Engineer: The target is a PqqD family protein from Nocardioides: MTTTARVRRLPVIDEYVEDGRSAVLVEGHALTLSEIATYVLSCLGEEWSAYDALVATVEAEVGAPAEGSTSEALEQVLRDLAGHRLVELDDSPVG

The starting nanobody, numbered sequentially along its chain, is: QVQLQESGGGLVQAGGSLRLSCAASGNISRFLLMGWYRQAPGKEREFVAAIFRQGDAFYADSVKGRFTISRDNAKNTVYLQMNSLKPEDTAVYYCASKRNNYWGQGTQVTVSS

Analyst: All structures here are predictions, and every binding outcome is inferred from them rather than measured.

Engineer: What does L to W at position 32, in the binder's CDR1, do?

Analyst: L32 lies against the target's G20, E35 and Y39. The variant ranks better and becomes the template. W32 keeps G20 and Y39 but leaves E35. Elsewhere, binder A50 gains target V62 and binder F58 gains I36 and A64, while L33 loses V62 and R53 loses its hydrogen bond to D19's backbone. The larger ring may settle the binder against more nonpolar surface.

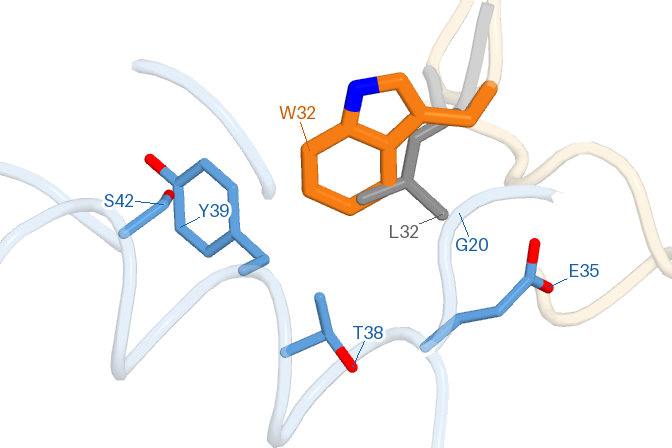
L to W at position 32 near target G20, E35 and Y39, with the old side chain gray, the new one orange and target residues blue. Throughout, dashed lines are the polar contacts of just the one model drawn; the description keeps to bonds found in a majority of the models.

Engineer: Next come L to V at position 33 and, in CDR2, Q to K at position 54.

Analyst: L33 touches the target's Y39 and E61, and Q54 rests on E35, hydrogen-bonding to it through its own backbone. The pair is predicted to weaken binding greatly. No reliable binding pose emerges, so neither change can be singled out.

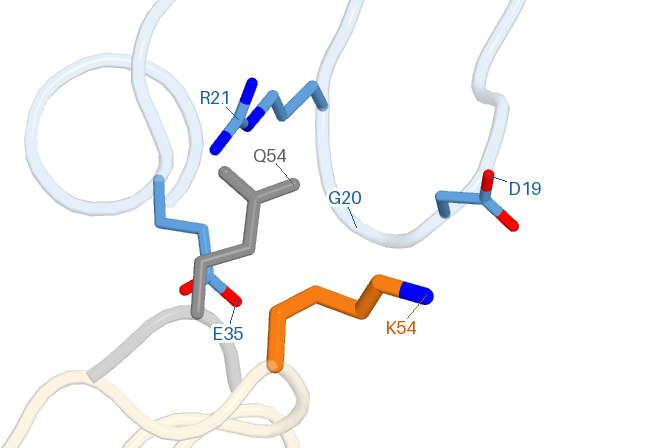
Q to K at position 54, with target D19, G20, R21 and E35.

Engineer: And R to K at position 53?

Analyst: R53 lies against the target's D19 in a salt bridge, and its backbone bonds to E35. Predicted affinity is about the same, so R53 stays. Lysine preserves both the bridge and the backbone bond, suggesting either positive side chain can serve here.

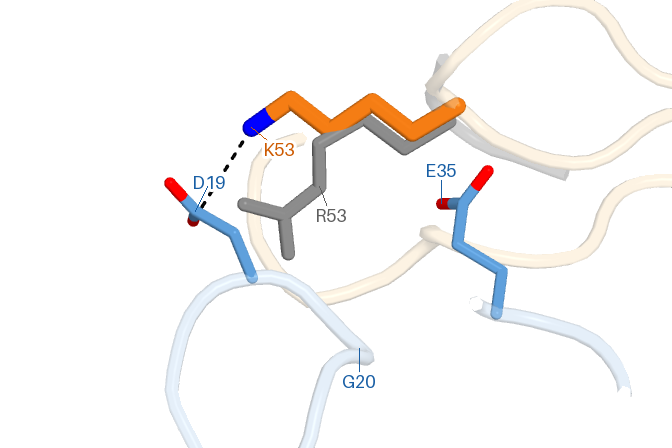
R to K at position 53 beside target D19, G20 and E35.

Engineer: What about F to L at position 52 with G to Q at position 55?

Analyst: F52 covers the target's E35, I36, Y39 and V62, whereas G55 only grazes E35. This variant ranks far worse. It has no dependable placement on the target, leaving no contacts to explain why.

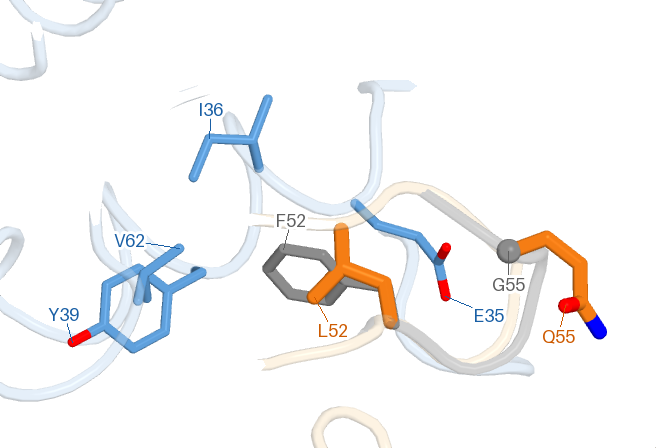
F to L at position 52 and G to Q at position 55, overlaid on the template's pose near target E35, I36, Y39 and V62.

Engineer: Suppose Q to K at position 54 goes with D to Y at position 56.

Analyst: Q54 has its backbone bond to the target's E35, and D56 puts a negative charge near that same acid. The combination is expected to hurt badly. Removing charge repulsion sounds attractive, but the complex becomes too uncertain to show any benefit.

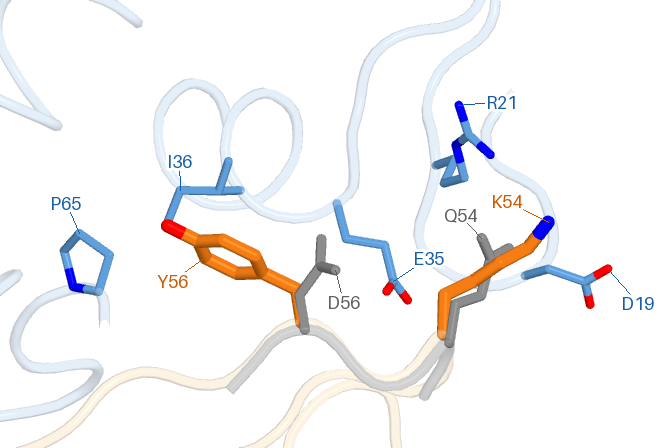
Q to K at position 54 and D to Y at position 56, overlaid on the template's pose near target D19, E35 and I36.

Engineer: How about G to Q at position 55 with D to Y at position 56?

Analyst: Both old residues sit by the target's E35, the glycine just brushing it. The modelled interface deteriorates sharply, with no trustworthy pose. Both variants containing Y56 fare poorly, so its bulk may be unwelcome, though it never appears alone.

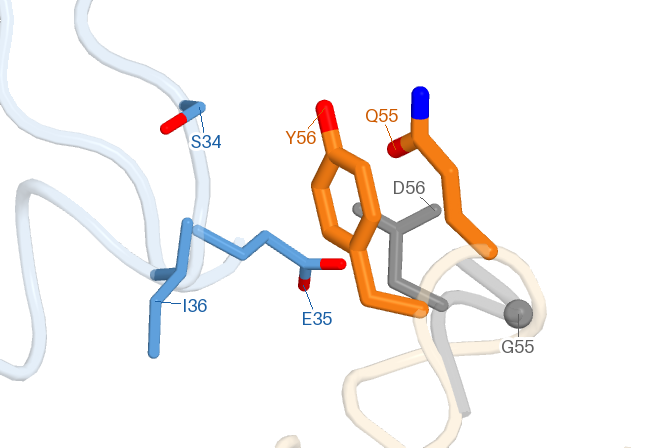
G to Q at position 55 and D to Y at position 56, overlaid on the template's pose by target S34, E35 and I36.

Engineer: What happens with L to V at position 33 and F to L at position 52?

Analyst: L33 meets the target's Y39 and E61, and F52 spans E35, I36, Y39 and V62. Together the changes are predicted to strengthen binding, and both enter the template. L52 releases V62 and V33 picks it up, each keeping its other partners. Binder W32 moves off Y39 and gains T38 and S42. Framework Y37 hydrogen-bonds to target A60's backbone, though F47 loses A60 and R53 loses its salt bridge.

Smaller nonpolar side chains may let the binder reseat on the target's helices. Each change has ranked far worse with another partner, so context seems to matter.

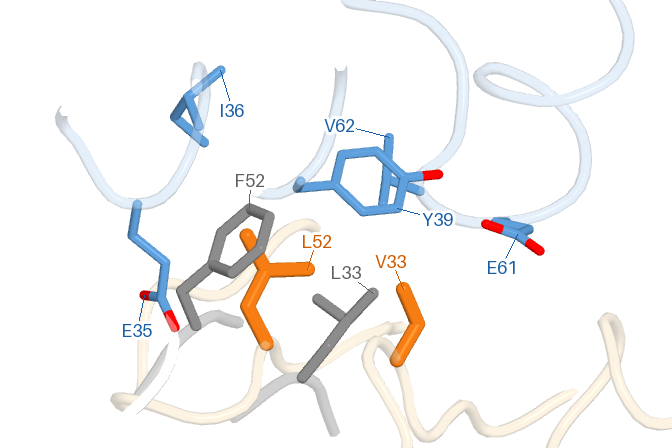
L to V at position 33 and F to L at position 52 against target I36, Y39, E61 and V62.

Engineer: Now take A to L at position 50 and, in CDR3, R to K at position 99.

Analyst: A50 touches the target's V62. R99 hydrogen-bonds to S42's side chain and backbone and lies against E61 in a salt bridge. Predicted affinity is much lower, and the binder's position is unresolved. Leucine might crowd V62, or lysine might fail to reproduce arginine's bonds.

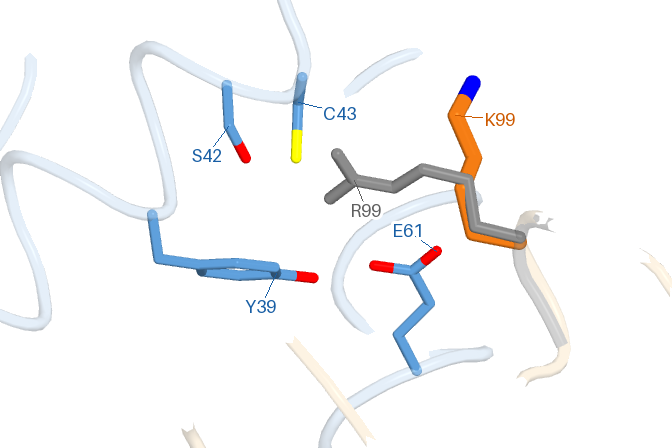
R to K at position 99, overlaid on the template's pose near target S42 and E61.

Engineer: What does Q to Y at position 54 give?

Analyst: Q54 now contacts the target's D19, R21 and E35. The ranking is essentially unchanged, and the template keeps glutamine. Tyrosine trades D19 and R21 for G20 while retaining the backbone bond to E35, which probably matters more than side-chain bulk.

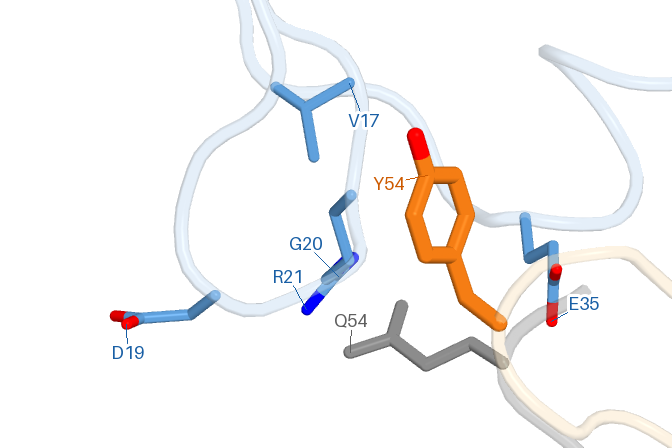
Q to Y at position 54 among target D19, G20, R21 and E35.

Engineer: And R to E at position 53 plus F to G at position 58?

Analyst: R53 touches the target's G20 and bonds to E35 through its backbone, while F58 covers I36 and V62. The variant ranks much worse and yields no credible pose. Plausibly, glutamate is repelled by the target's nearby acids, or glycine leaves the nonpolar patch bare.

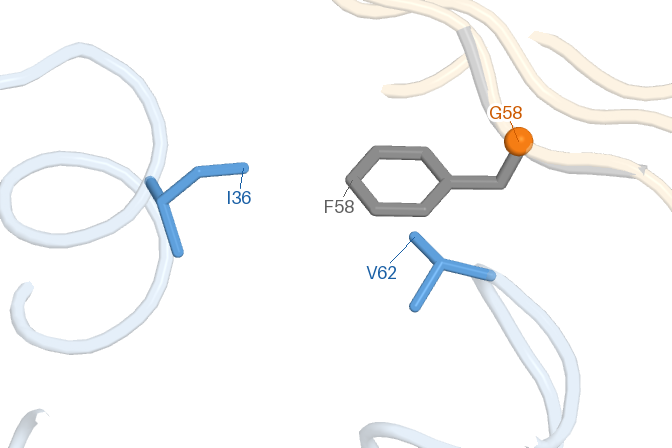
F to G at position 58, overlaid on the template's pose beside target I36 and V62.

Engineer: Consider A to L at position 50 with L to G at position 52.

Analyst: A50 sits on the target's V62, and L52 on E35, I36 and Y39. A large drop in affinity is predicted, with no convincing complex. Glycine removes a nonpolar side chain, and leucine at 50 may be too big, but their effects cannot be separated.

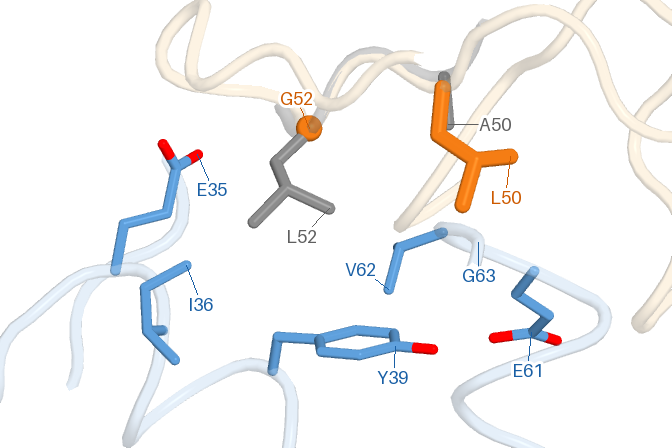
A to L at position 50 and L to G at position 52, overlaid on the template's pose near target I36, Y39 and V62.

Engineer: What of F to Y at position 58 and R to Q at position 99?

Analyst: F58 rests on the target's I36 and V62, and R99 links S42 and E61. These changes are expected to hurt severely. The pose is uncertain, but glutamine cannot form a salt bridge, and tyrosine's hydroxyl may suit the nonpolar patch poorly.

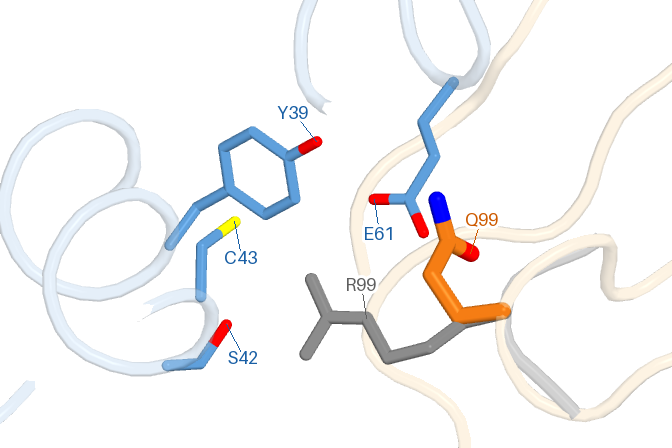
R to Q at position 99, overlaid on the template's pose by target S42 and E61.

Engineer: Next are Q to K at position 54 and G to Q at position 55.

Analyst: Q54 contacts the target's D19, R21 and E35, while G55 hardly reaches E35. The modelled interface improves, making this the template. K54 keeps the backbone bond to E35 and forms a salt bridge with D19. Q55 adds its own backbone bond to E35, and binder D56 now touches I36.

The loop seems to hold these target acids more fully, though neither change earns the credit alone. Both fared poorly in earlier pairs, so they may depend on each other or on V33 and L52.

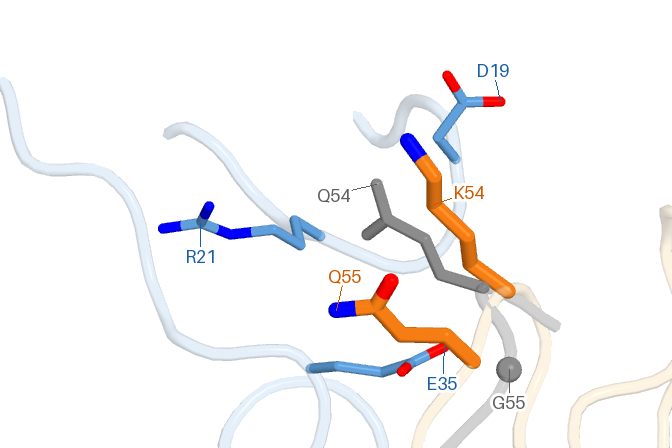
Q to K at position 54 and G to Q at position 55 near target D19, R21 and E35.

Engineer: What if we pair W to L at position 32 with L to F at position 52?

Analyst: W32 now touches the target's V17, T38 and S42, and L52 touches E35, I36 and Y39. Restoring these starting residues makes predicted affinity far lower. L32 contacts G20, E35, T38 and Y39, and F52 regains V62. Binder Y37 switches its bond from A60 to E61, R53 loses its bond to E35, and K54 loses its salt bridge. The binder apparently shifts at the expense of CDR2's polar contacts.

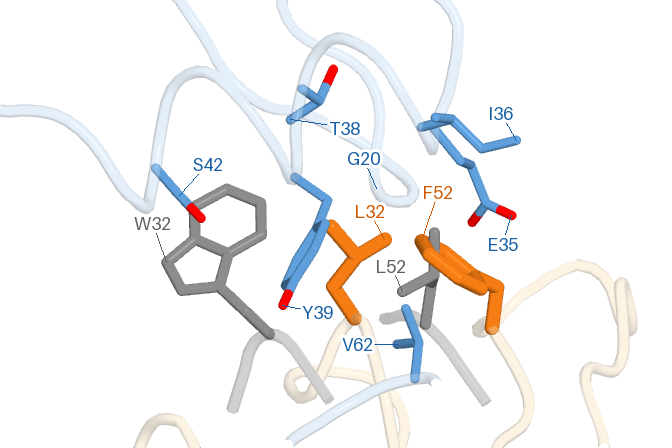
W to L at position 32 and L to F at position 52, with target E35, T38, Y39, S42 and V62.

Engineer: And V to I at position 33 with L to Y at position 52?

Analyst: V33 meets the target's Y39 and E61, and L52 shares Y39 while also touching E35 and I36. The result ranks far worse, without a reliable pose. Both replacements are larger, so crowding around Y39 is one possibility.

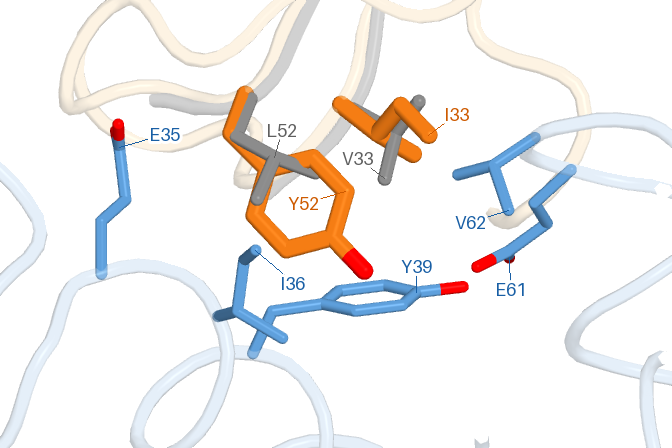
V to I at position 33 and L to Y at position 52, overlaid on the template's pose around target I36, Y39 and E61.

Engineer: What does R to K at position 99 do alone?

Analyst: R99 bridges the target's S42 and E61. The change is predicted to weaken binding substantially. K99 touches E61 and makes a backbone hydrogen bond with it, but the salt bridge and S42 bonds vanish. Binder A50 also loses V62, L52 loses Y39, and R53 loses its E35 bond. Charge alone seems insufficient: arginine's branched tip can probably engage both partners where lysine's single amine cannot.

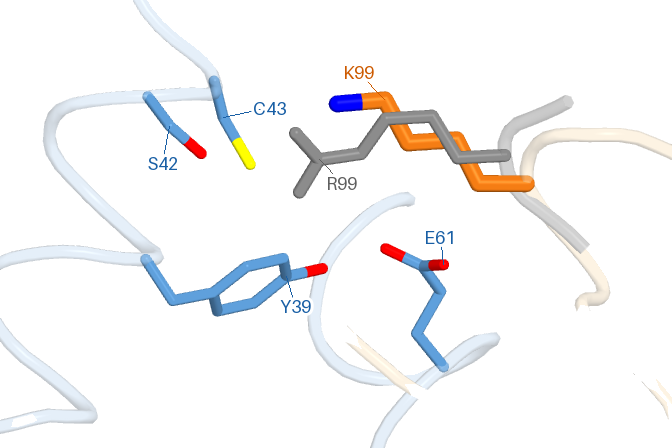
R to K at position 99 near target Y39, S42, C43 and E61.

Engineer: How about W to L at position 32 and Q to G at position 55?

Analyst: W32 lies on the target's V17, T38 and S42, and Q55's backbone bonds to E35. Predicted affinity is lower. L32 reaches only Y39, and G55 loses the bond. Binder V33 also leaves E61, and D56 leaves I36. Thinner contact in both loops likely explains the decline.

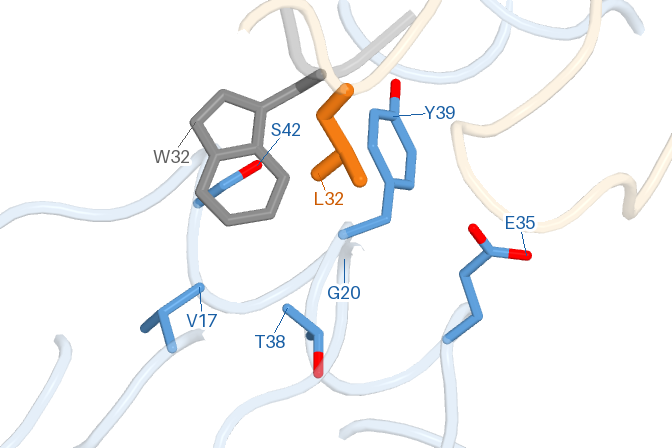
W to L at position 32 with target V17, T38, Y39 and S42.

Engineer: And L to F at position 52 with R to G at position 99?

Analyst: L52 contacts the target's E35, I36 and Y39, and R99 holds S42 and E61. The modelled interface deteriorates greatly, and no clear pose remains. Losing arginine is a likely cause, given lysine's result, though phenylalanine may contribute.

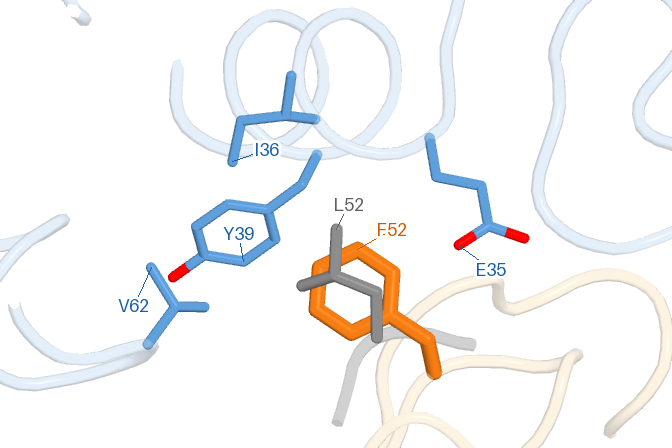
L to F at position 52, overlaid on the template's pose among target E35, I36, Y39 and V62.

Engineer: Which design ranks best overall?

Analyst: The template from round 13, carrying W32, V33, L52, K54 and Q55. It ranks far better than the start, with moderate confidence in its predicted interface. Its sequence is: QVQLQESGGGLVQAGGSLRLSCAASGNISRFWVMGWYRQAPGKEREFVAAILRKQDAFYADSVKGRFTISRDNAKNTVYLQMNSLKPEDTAVYYCASKRNNYWGQGTQVTVSS

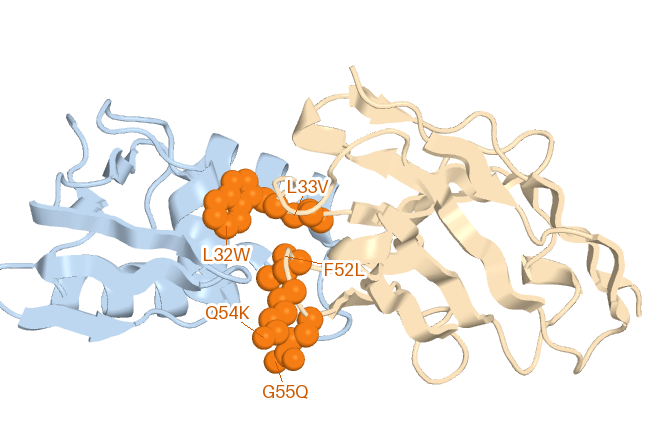
The whole final complex, with the target pale blue, the binder pale orange and side chains that differ from the start as orange spheres.

Engineer: What does this target want from a binder?

Analyst: The predictions favor arginine at binder position 99, joining target S42 and E61, and a large aromatic at 32, over V17, T38 and S42. They favor compact nonpolar side chains at 33, 50 and 52, with phenylalanine at 58, covering the target's I36, Y39 and V62. Binder residues 53 to 56 hold E35 through their backbone, and lysine at 54 pairs with D19. Framework Y37 and F47 add contacts at target A60, V62 and G63.

The predictions argue most directly against replacing R99, even with lysine. They also disfavor extra bulk at 33, 50 or 52, glycine at 52 or 58, an acid at 53 and tyrosine at 56, though that evidence comes from paired changes. Neighboring residues are best judged together, since the same change can rank very differently with another partner.